User: How does a nanobody grip a site that mixes greasy aromatic rings with polar side chains and backbone groups that need hydrogen-bond partners? The target is a DUF4325 domain-containing protein from Actinomycetes.

Target sequence: MGDRHVFEDSQDERGSRRYADAYLDGDGRLVLSIHDLGPVVEDFFGCFEYESFTTFSVEQTTRLRADLGEDLIAAIGERFASQRELAEYAAALVGSGEHWSRAGD

Starting nanobody: EVQLVESGGGLVQAGGSLRLSCAASGFTVSNYDMGWYRQAPGKQRVVVASIFSGGLTRYPDSVKGRFTISRDNAKNTVYLQMNSLKPEDTAVYYCAKYDFRIGLDGFHWGQGTQVTVSS

Here is the predicted structure of the unmutated complex.
Amino acid sequence: MGDRHVFEDSQDERGSRRYADAYLDGDGRLVLSIHDLGPVVEDFFGCFEYESFTTFSVEQTTRLRADLGEDLIAAIGERFASQRELAEYAAALVGSGEHWSRAGD
Amino acid sequence: EVQLVESGGGLVQAGGSLRLSCAASGFTVSNYDMGWYRQAPGKQRVVVASIFSGGLTRYPDSVKGRFTISRDNAKNTVYLQMNSLKPEDTAVYYCAKYDFRIGLDGFHWGQGTQVTVSS
Repeated sequence: MGDRHVFEDSQDERGSRRYADAYLDGDGRLVLSIHDLGPVVEDFFGCFEYESFTTFSVEQTTRLRADLGEDLIAAIGERFASQRELAEYAAALVGSGEHWSRAGD
Repeated sequence: EVQLVESGGGLVQAGGSLRLSCAASGFTVSNYDMGWYRQAPGKQRVVVASIFSGGLTRYPDSVKGRFTISRDNAKNTVYLQMNSLKPEDTAVYYCAKYDFRIGLDGFHWGQGTQVTVSS
């Protein structure tokens, strides 16, 4: 229910941070999220925070569960080393999820 | 193959306007974060406009109200409308695509177009 798999929780030498994870939302949809903070975001977007989300529909998530395993988050963590690998696999199998992003302070 | 081709640069008087175009191929512009960046001689490349995949836009204070980023999905093209140009806007302007799944290594850049604003 609150399960998530963290692909990345890192910080570089300038203090920039990246969180990349996968989880099921309250509607049972698989969500891949990225949250970047700090100097790297300022370099590229002129602000301190960037977020992106890719949300697969309930139908897409059900198909992914049928392919990867009933405990989807656990299966994802065992199978994929990076969020990119998961996103590419999922898009090829069930189609692209809906992507949304923002940046700000 | 991802390609970004900028056009529309040139010489313009202070107070004038230019519209830059970024024709994209190899991907759909509405599916990615896109931006315009500029680099003056001896300086770092810096962002001047961003359009995120959800359609939100962002501008640094130095150009806010003067520059507008937009896209035409039918033409797979991103634009930068630059109004009230100042000599300090003189730079090579680059279009970029950001692939959020790759992170920082996910930027693809065009070759750039020169904008020169004379007083």

Reply: It has to cover the rings while compensating polar groups for the water they lose. Every structure and binding outcome here is a computed prediction, not a measurement. Numbering runs sequentially along each chain, without an antibody scheme. Swaps name binder residues, and the partners they touch belong to the target. Each design is built on and compared with the template, the best so far.

User: In the binder, Asn31 grazes target His99, Phe52 lies against Phe45, Tyr50 and Ala103, and Phe107 covers Phe44 and Phe45. Arg58 bonds to the Gly46 backbone, touches Cys47 and Ala103, and pairs with target Asp105. Does p.Asn31Phe/p.Phe52Tyr/p.Arg58Gly/p.Phe107Met weaken or strengthen binding?

Reply: It greatly weakens predicted binding. No reliable docked arrangement emerges, and no single swap can be blamed.

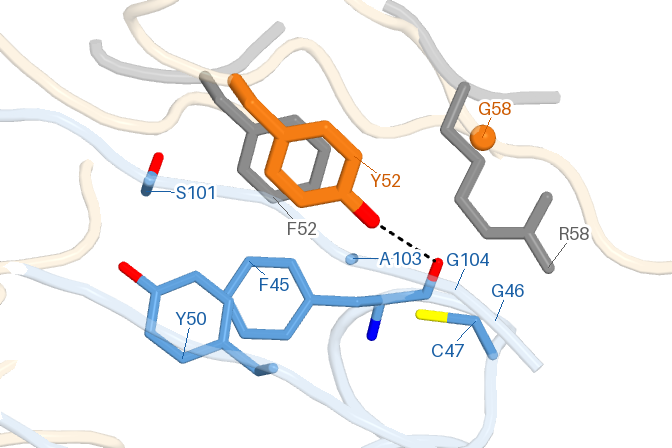
Binder swaps p.Phe52Tyr/p.Arg58Gly near target Phe45, Cys47 and Tyr50, with old side chains gray, new ones orange and target residues blue. The close-ups each come from a single predicted structure, whose polar contacts are dashed; the description keeps to bonds found in a majority of the models.

User: Binder Asp33 hydrogen-bonds to target Tyr50 and Ser101, and binder Ser53 to His99. Tighter or looser after p.Asp33Asn/p.Ser53Ile?

Reply: Much looser, as modelled, with no dependable placement. Disturbing both polar contacts together may be the cause.

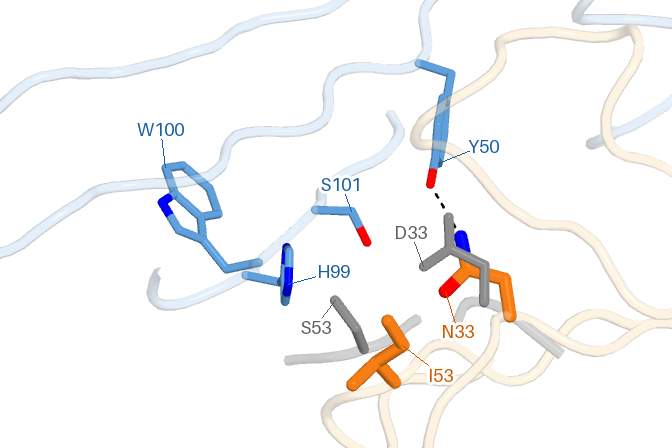
The swaps p.Asp33Asn/p.Ser53Ile beside target Tyr50, His99 and Ser101.

User: Binder Phe100, in CDR3, rests on target Ile34, Tyr50, Ser52 and His99. Does changing it along with Asp33, in p.Asp33Arg/p.Phe100Met, weaken binding?

Reply: Yes, severely, in the prediction, and the pose is uncertain. Either the charge reversal or the missing ring could be responsible.

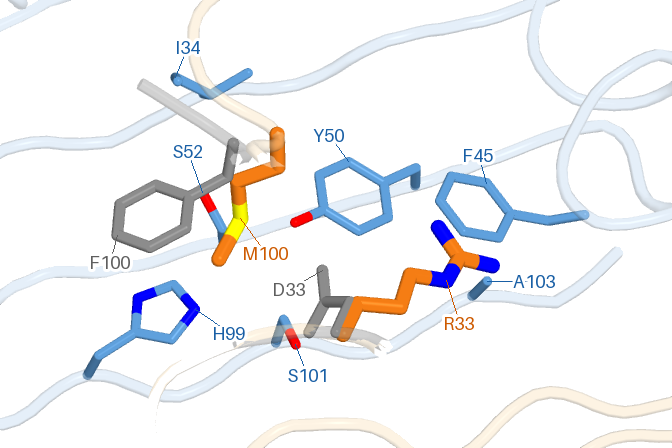
The p.Asp33Arg/p.Phe100Met variant laid onto the template's pose, near target Ile34, Tyr50 and Ser101.

User: Does p.Ser53His alone, at the CDR2 serine bonded to target His99, weaken or strengthen binding?

Reply: It weakens computed binding. The histidine touches His99 without the hydrogen bond, while binder Arg58 loses target Cys47 and binder Phe100 loses target Tyr50. A ring probably fits less well here than a small hydroxyl.

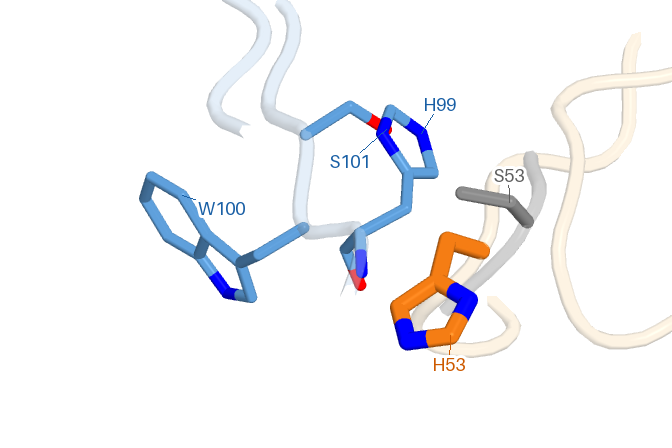
The swap p.Ser53His beside target His99, Trp100 and Ser101.

User: Back to binder Asn31 by target His99, Arg58 with its salt bridge, and Phe100 and Phe107 on the target's rings. Tighter or looser after p.Asn31Gln/p.Arg58Met/p.Phe100Gln/p.Phe107Leu?

Reply: Far looser, by prediction. There is no trustworthy complex to inspect, though removing two aromatic side chains plausibly costs packing.

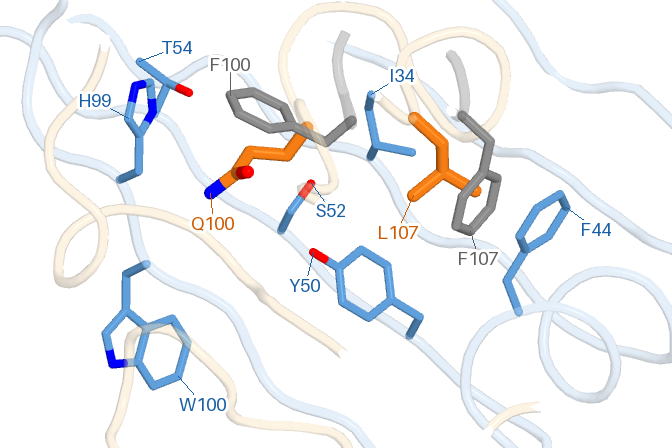
The swaps p.Phe100Gln/p.Phe107Leu near target Ile34, Phe44 and Tyr50.

User: Binder Ser50 only brushes target Phe45, while Phe100 spans target Ile34, Tyr50, Ser52 and His99. Does p.Ser50Tyr/p.Phe100Trp weaken binding?

Reply: Yes, it is expected to. The new tyrosine leans on Phe45, but the tryptophan loses target Ile34 and Tyr50, and binder Ser53 stops packing against His99. The added bulk may shift the fit.

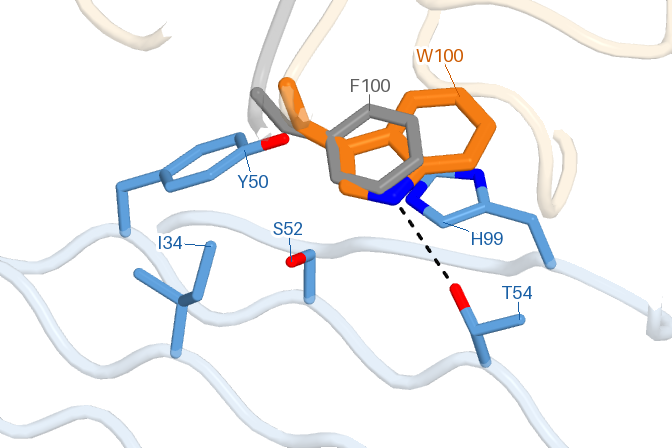
The swap p.Phe100Trp among target Ile34, Tyr50, Ser52 and His99.

User: Binder Ser53 bonds to target His99, Leu56 skims Ser101 and Arg102, and Arg58 reaches Gly46, Cys47, Ala103 and Asp105. The binder's own Asp105 has no lasting partner. Does p.Ser53Thr/p.Leu56Ser/p.Arg58Val/p.Asp105Asn weaken or strengthen binding?

Reply: It strengthens predicted binding, and this design becomes the template. Thr53 keeps the His99 bond and adds side-chain and backbone bonds with target Ser101, whose backbone also pairs with that of binder Gly54. Val58 sits against Gly46 and Cys47 with no salt bridge, while Ser56 makes little contact and Asn105 none that lasts. Closer pairing of CDR2 with the target strand may explain the gain, but no swap is isolated.

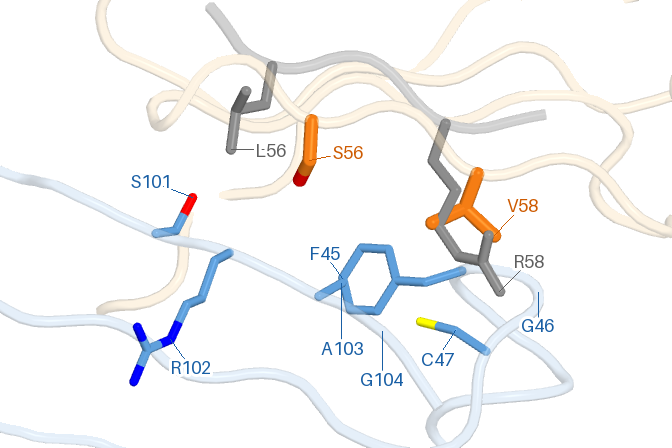
The swaps p.Leu56Ser/p.Arg58Val near target Gly46, Cys47, Arg102 and Ala103.

User: Binder Asn31 grazes target His99, and Tyr98, in CDR3, bonds to Arg18 while touching Phe45 and Tyr50. Tighter or looser after p.Asn31Thr/p.Tyr98Ile?

Reply: Much tighter, as computed, so both swaps join the template. Thr31 stays peripheral and Ile98 keeps only Phe45. Binder Arg101 gains a backbone bond to target Arg18 and contact with His99, though Thr53 loses a bond to His99. The smaller isoleucine may let CDR3 settle differently, but its share cannot be separated from Thr31's.

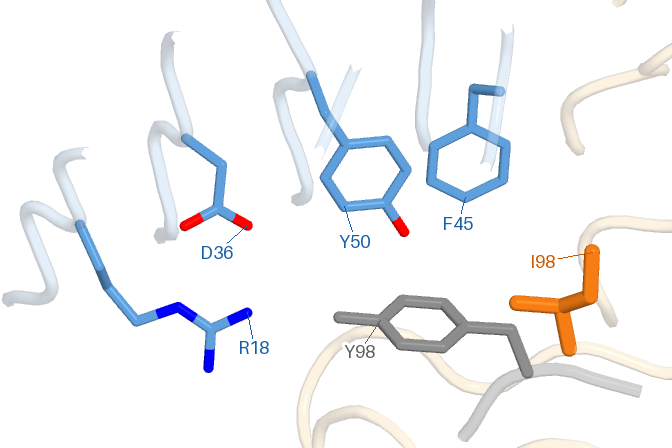
The swap p.Tyr98Ile near target Arg18, Phe45 and Tyr50.

User: Binder Ile102 leans on Arg84 in a target helix. Does p.Ile102Trp weaken binding?

Reply: Yes, modelled binding drops. Tryptophan reaches Ala87 as well as Arg84, but binder Thr53 loses a bond to the His99 backbone. Bulk here may unsettle CDR2.

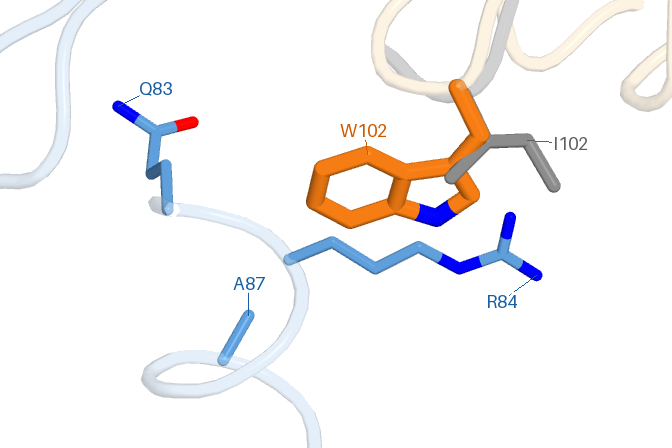
The swap p.Ile102Trp beside target Gln83, Arg84 and Ala87.

User: Binder Ile98 rests on target Phe45. Does p.Ile98Asp weaken or strengthen binding?

Reply: It sharply weakens predicted binding. Aspartate hardly reaches Phe45, and hydrogen bonds disappear from binder Ser50, Thr53 and Phe100. A charge is probably costly to bury beside that ring.

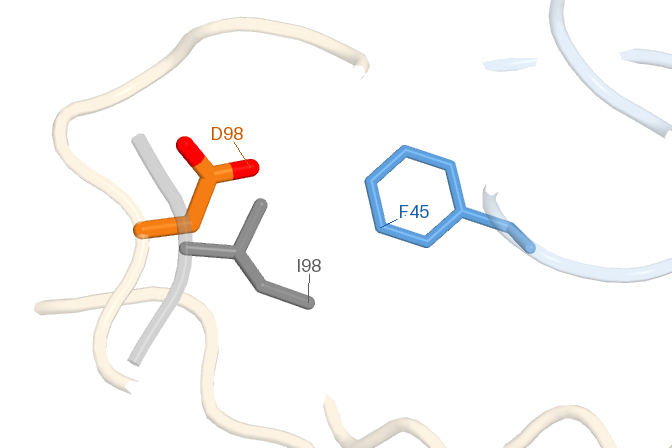
The swap p.Ile98Asp beside target Phe45.

User: Binder Phe52 now touches target Phe45, Tyr50, Arg102 and Ala103. Phe100 now lies among Asp36, Val40, Phe44, Phe45 and Tyr50, its backbone bonded to Arg18. Tighter or looser after p.Phe52Asn/p.Phe100Gln?

Reply: Far looser, by prediction, with no convincing bound pose. Polar amides presumably cannot replace both rings on this largely hydrophobic surface.

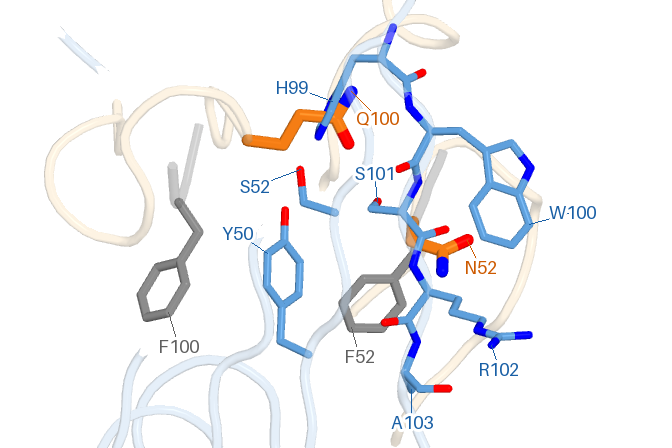
The p.Phe52Asn/p.Phe100Gln variant laid onto the template's pose, near target Tyr50, His99 and Ala103.

User: Binder Ser50 now hydrogen-bonds to the backbone of target Phe45. Does p.Ser50Asn weaken binding?

Reply: No, it strengthens computed binding, and Asn50 enters the template. It packs against Phe45 in place of that bond. Binder Val58 trades target Gly46 for Ala103, and Asp33 loses its bond to target Tyr50. These contacts do not clearly explain the gain.

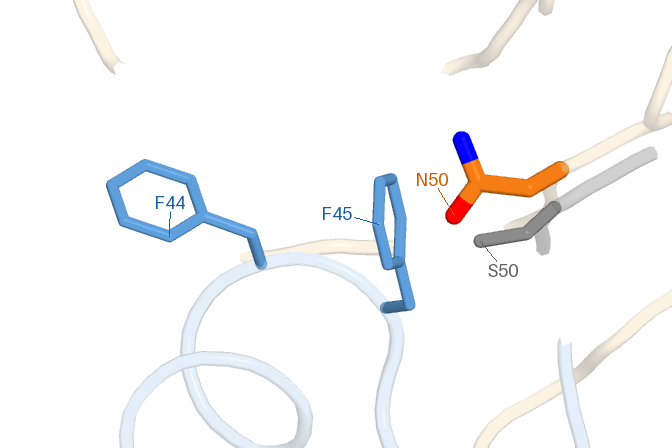
The swap p.Ser50Asn beside target Phe44 and Phe45.

User: Binder Thr53 bonds to target His99 and Ser101, Ile102 touches Arg84, and Leu104 and Phe107 touch Phe44. Does p.Thr53Val/p.Ile102Tyr/p.Leu104Phe/p.Phe107Ile weaken or strengthen binding?

Reply: It weakens binding in the model. The CDR3 replacements keep their partners. Val53 lies against target His99 and Trp100 but retains only the bond from its own backbone to Ser101. Valine resembles threonine in shape, so the missing hydroxyl is a suspect, though not an isolated one.

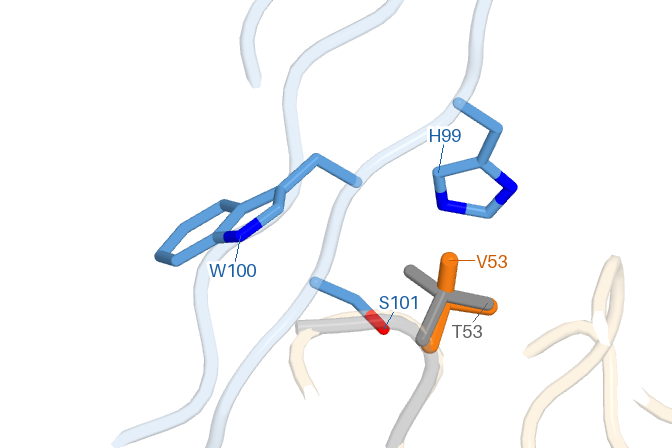
The swap p.Thr53Val near target His99, Trp100 and Ser101.

User: Tighter or looser after p.Thr53Tyr alone, at that same link to target His99 and Ser101?

Reply: Much looser, as predicted. Tyrosine touches His99 and keeps the backbone bond, but threonine's side-chain bonds vanish, as does binder Gly54's bond to Ser101. Binder Tyr37 gains packing with Phe44. The new hydroxyl likely sits too far out, on a ring that pushes CDR2 away from the strand.

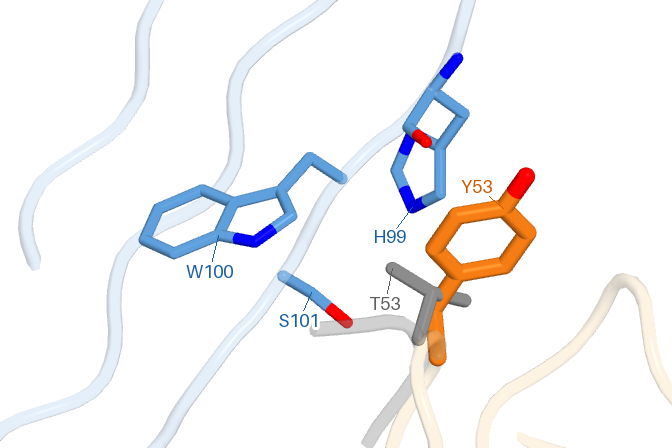
The swap p.Thr53Tyr near target His99, Trp100 and Ser101.

User: Binder Arg101 bonds to target Thr54 and, through its backbone, Arg18, while touching Ile34 and His99. Ile102 meets Arg84. Does p.Arg101Tyr/p.Ile102Asn weaken binding?

Reply: Yes, expected binding falls. Tyr101 rests on target Thr54 and Ala87, Asn102 only skims Arg84 and Glu88, and binder Phe100 loses Arg18 and Val40. New hydrogen bonds from binder Asp33, Thr53 and Ser56 apparently cannot offset the disruption of CDR3.

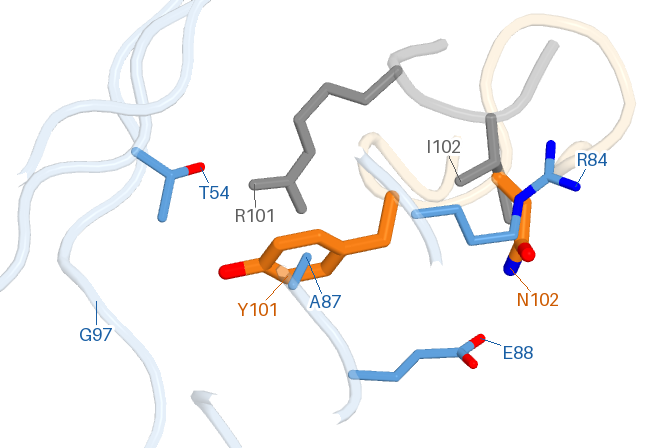
The swaps p.Arg101Tyr/p.Ile102Asn, with the old binder laid onto the new pose, near target Thr54, Arg84 and Ala87.

User: Binder Ser56 brushes target Arg102 and Ala103, and Ile102 sits on Arg84. Does p.Ser56Trp/p.Ile102Glu weaken or strengthen binding?

Reply: It weakens modelled binding. Trp56 gains packing with target Trp100 and Arg102, and Glu102 touches Arg84 without a salt bridge. The contacts leave the loss unexplained.

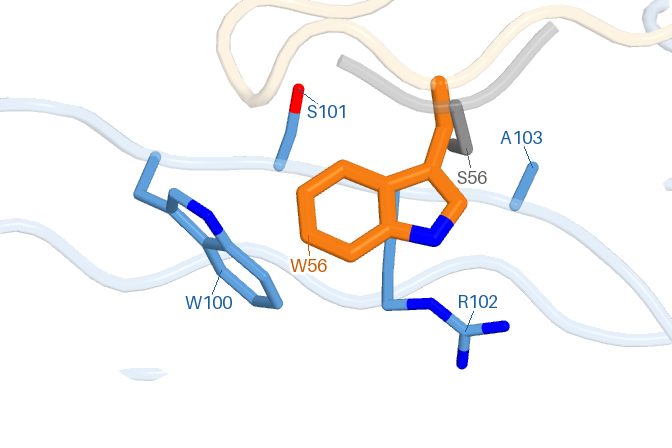
The swap p.Ser56Trp near target Trp100, Arg102 and Ala103.

User: Binder Thr53 bonds to the target strand, which Ser56 scarcely reaches. Tighter or looser after p.Thr53Leu/p.Ser56Tyr?

Reply: Far looser, as computed. Leu53 touches target His99 and Trp100, and Tyr56 touches Arg102. Binder Asp33 regains its bond to Tyr50, but threonine's side-chain bonds go, along with binder Arg101's bond to Thr54. Extra packing seems a poor substitute for them.

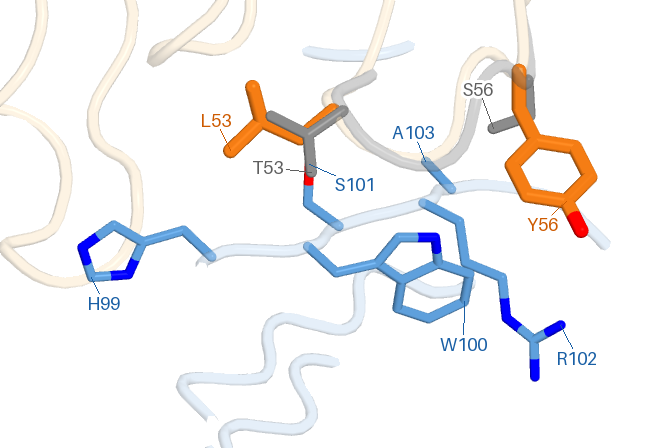
The swaps p.Thr53Leu/p.Ser56Tyr along target His99, Trp100, Ser101 and Arg102.

User: Binder Leu104 lies against target Phe44. Does p.Leu104Phe weaken binding?

Reply: No, predicted binding looks unaffected, and the template keeps leucine. Phenylalanine covers the same ring, and binder Ser56 gains a bond to the Ala103 backbone. The earlier design containing this swap therefore probably suffers from its other changes.

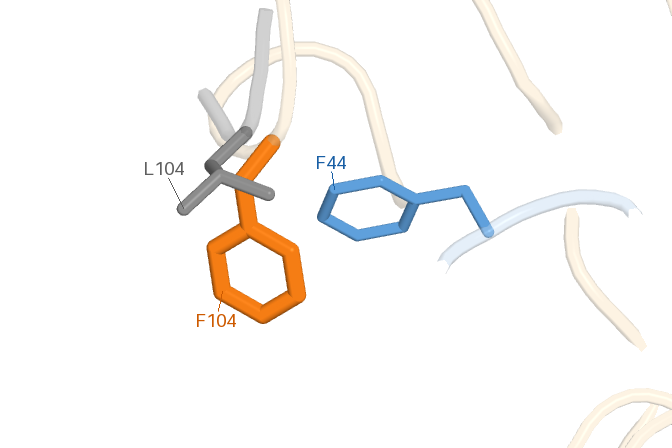
The swap p.Leu104Phe beside target Phe44.

User: Binder Thr31 and Ser56 graze the target strand, Thr53 bonds to it, and Phe100 nestles among target Asp36, Val40, Phe44, Phe45 and Tyr50. Does p.Thr31Met/p.Thr53Phe/p.Ser56Arg/p.Phe100Val weaken or strengthen binding?

Reply: It greatly weakens predicted binding. Met31 meets target Glu98, Phe53 meets Trp100, and Arg56 bonds to the Ala103 backbone, but binder positions 53 and 54 lose their strand bonds. Val100 keeps the Arg18 bond yet packs only against Ile34 and Tyr50. Both losses probably contribute.

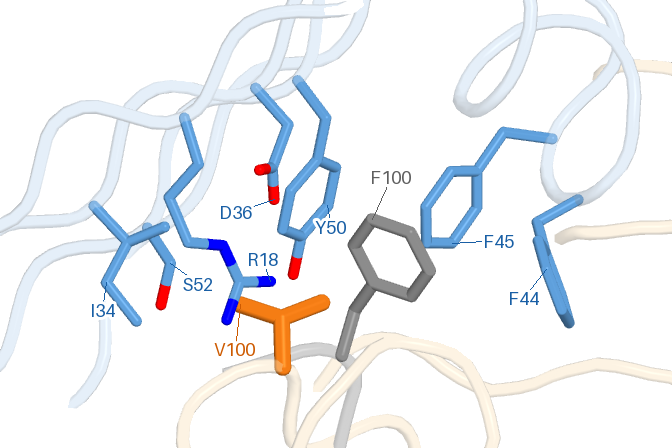
The swap p.Phe100Val among target Arg18, Ile34, Phe44, Phe45 and Tyr50.

User: Which design ranks highest, and what does this target want?

Reply: The template carrying p.Asn31Thr/p.Ser50Asn/p.Ser53Thr/p.Leu56Ser/p.Arg58Val/p.Tyr98Ile/p.Asp105Asn ranks highest, with a confidently modelled interface and far better predicted binding than the start.

Its sequence: EVQLVESGGGLVQAGGSLRLSCAASGFTVSTYDMGWYRQAPGKQRVVVANIFTGGSTVYPDSVKGRFTISRDNAKNTVYLQMNSLKPEDTAVYYCAKIDFRIGLNGFHWGQGTQVTVSS

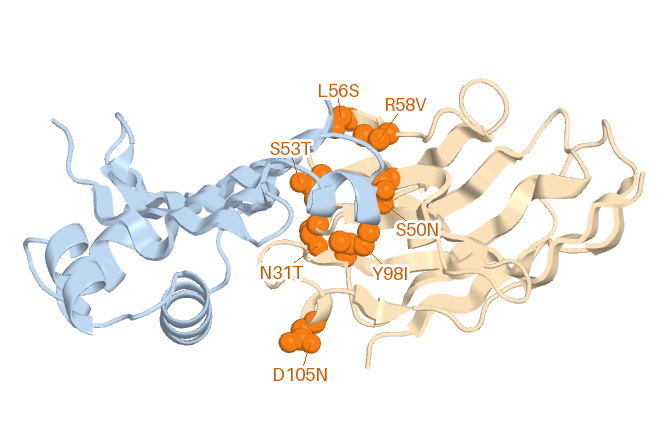
The whole final complex, with the target pale blue, the binder pale orange and side chains that differ from the start as orange spheres.

The predictions favor hydrophobic cover over target Phe44, Phe45 and Tyr50: phenylalanines at binder 52, 100 and 107, although these are never changed alone, isoleucine at 98, and leucine or phenylalanine at 104. Binder Asn50 and Val47 add packing there, and Tyr37 bonds to the Phe44 backbone.

Along the strand around target Ser101, they favor a small hydroxyl side chain at binder 53, with Gly54 pairing backbone to backbone and Asp33 bonding to the serine. In CDR3, they favor keeping Arg101 against target Arg18 and Thr54, and Ile102 against Arg84.

They disfavor bulky or purely hydrophobic side chains at binder 53, aspartate at 98, tryptophan at 102, and combinations that replace Phe100. Extra contact from a larger side chain does not appear to pay when it costs hydrogen bonds to the target strand.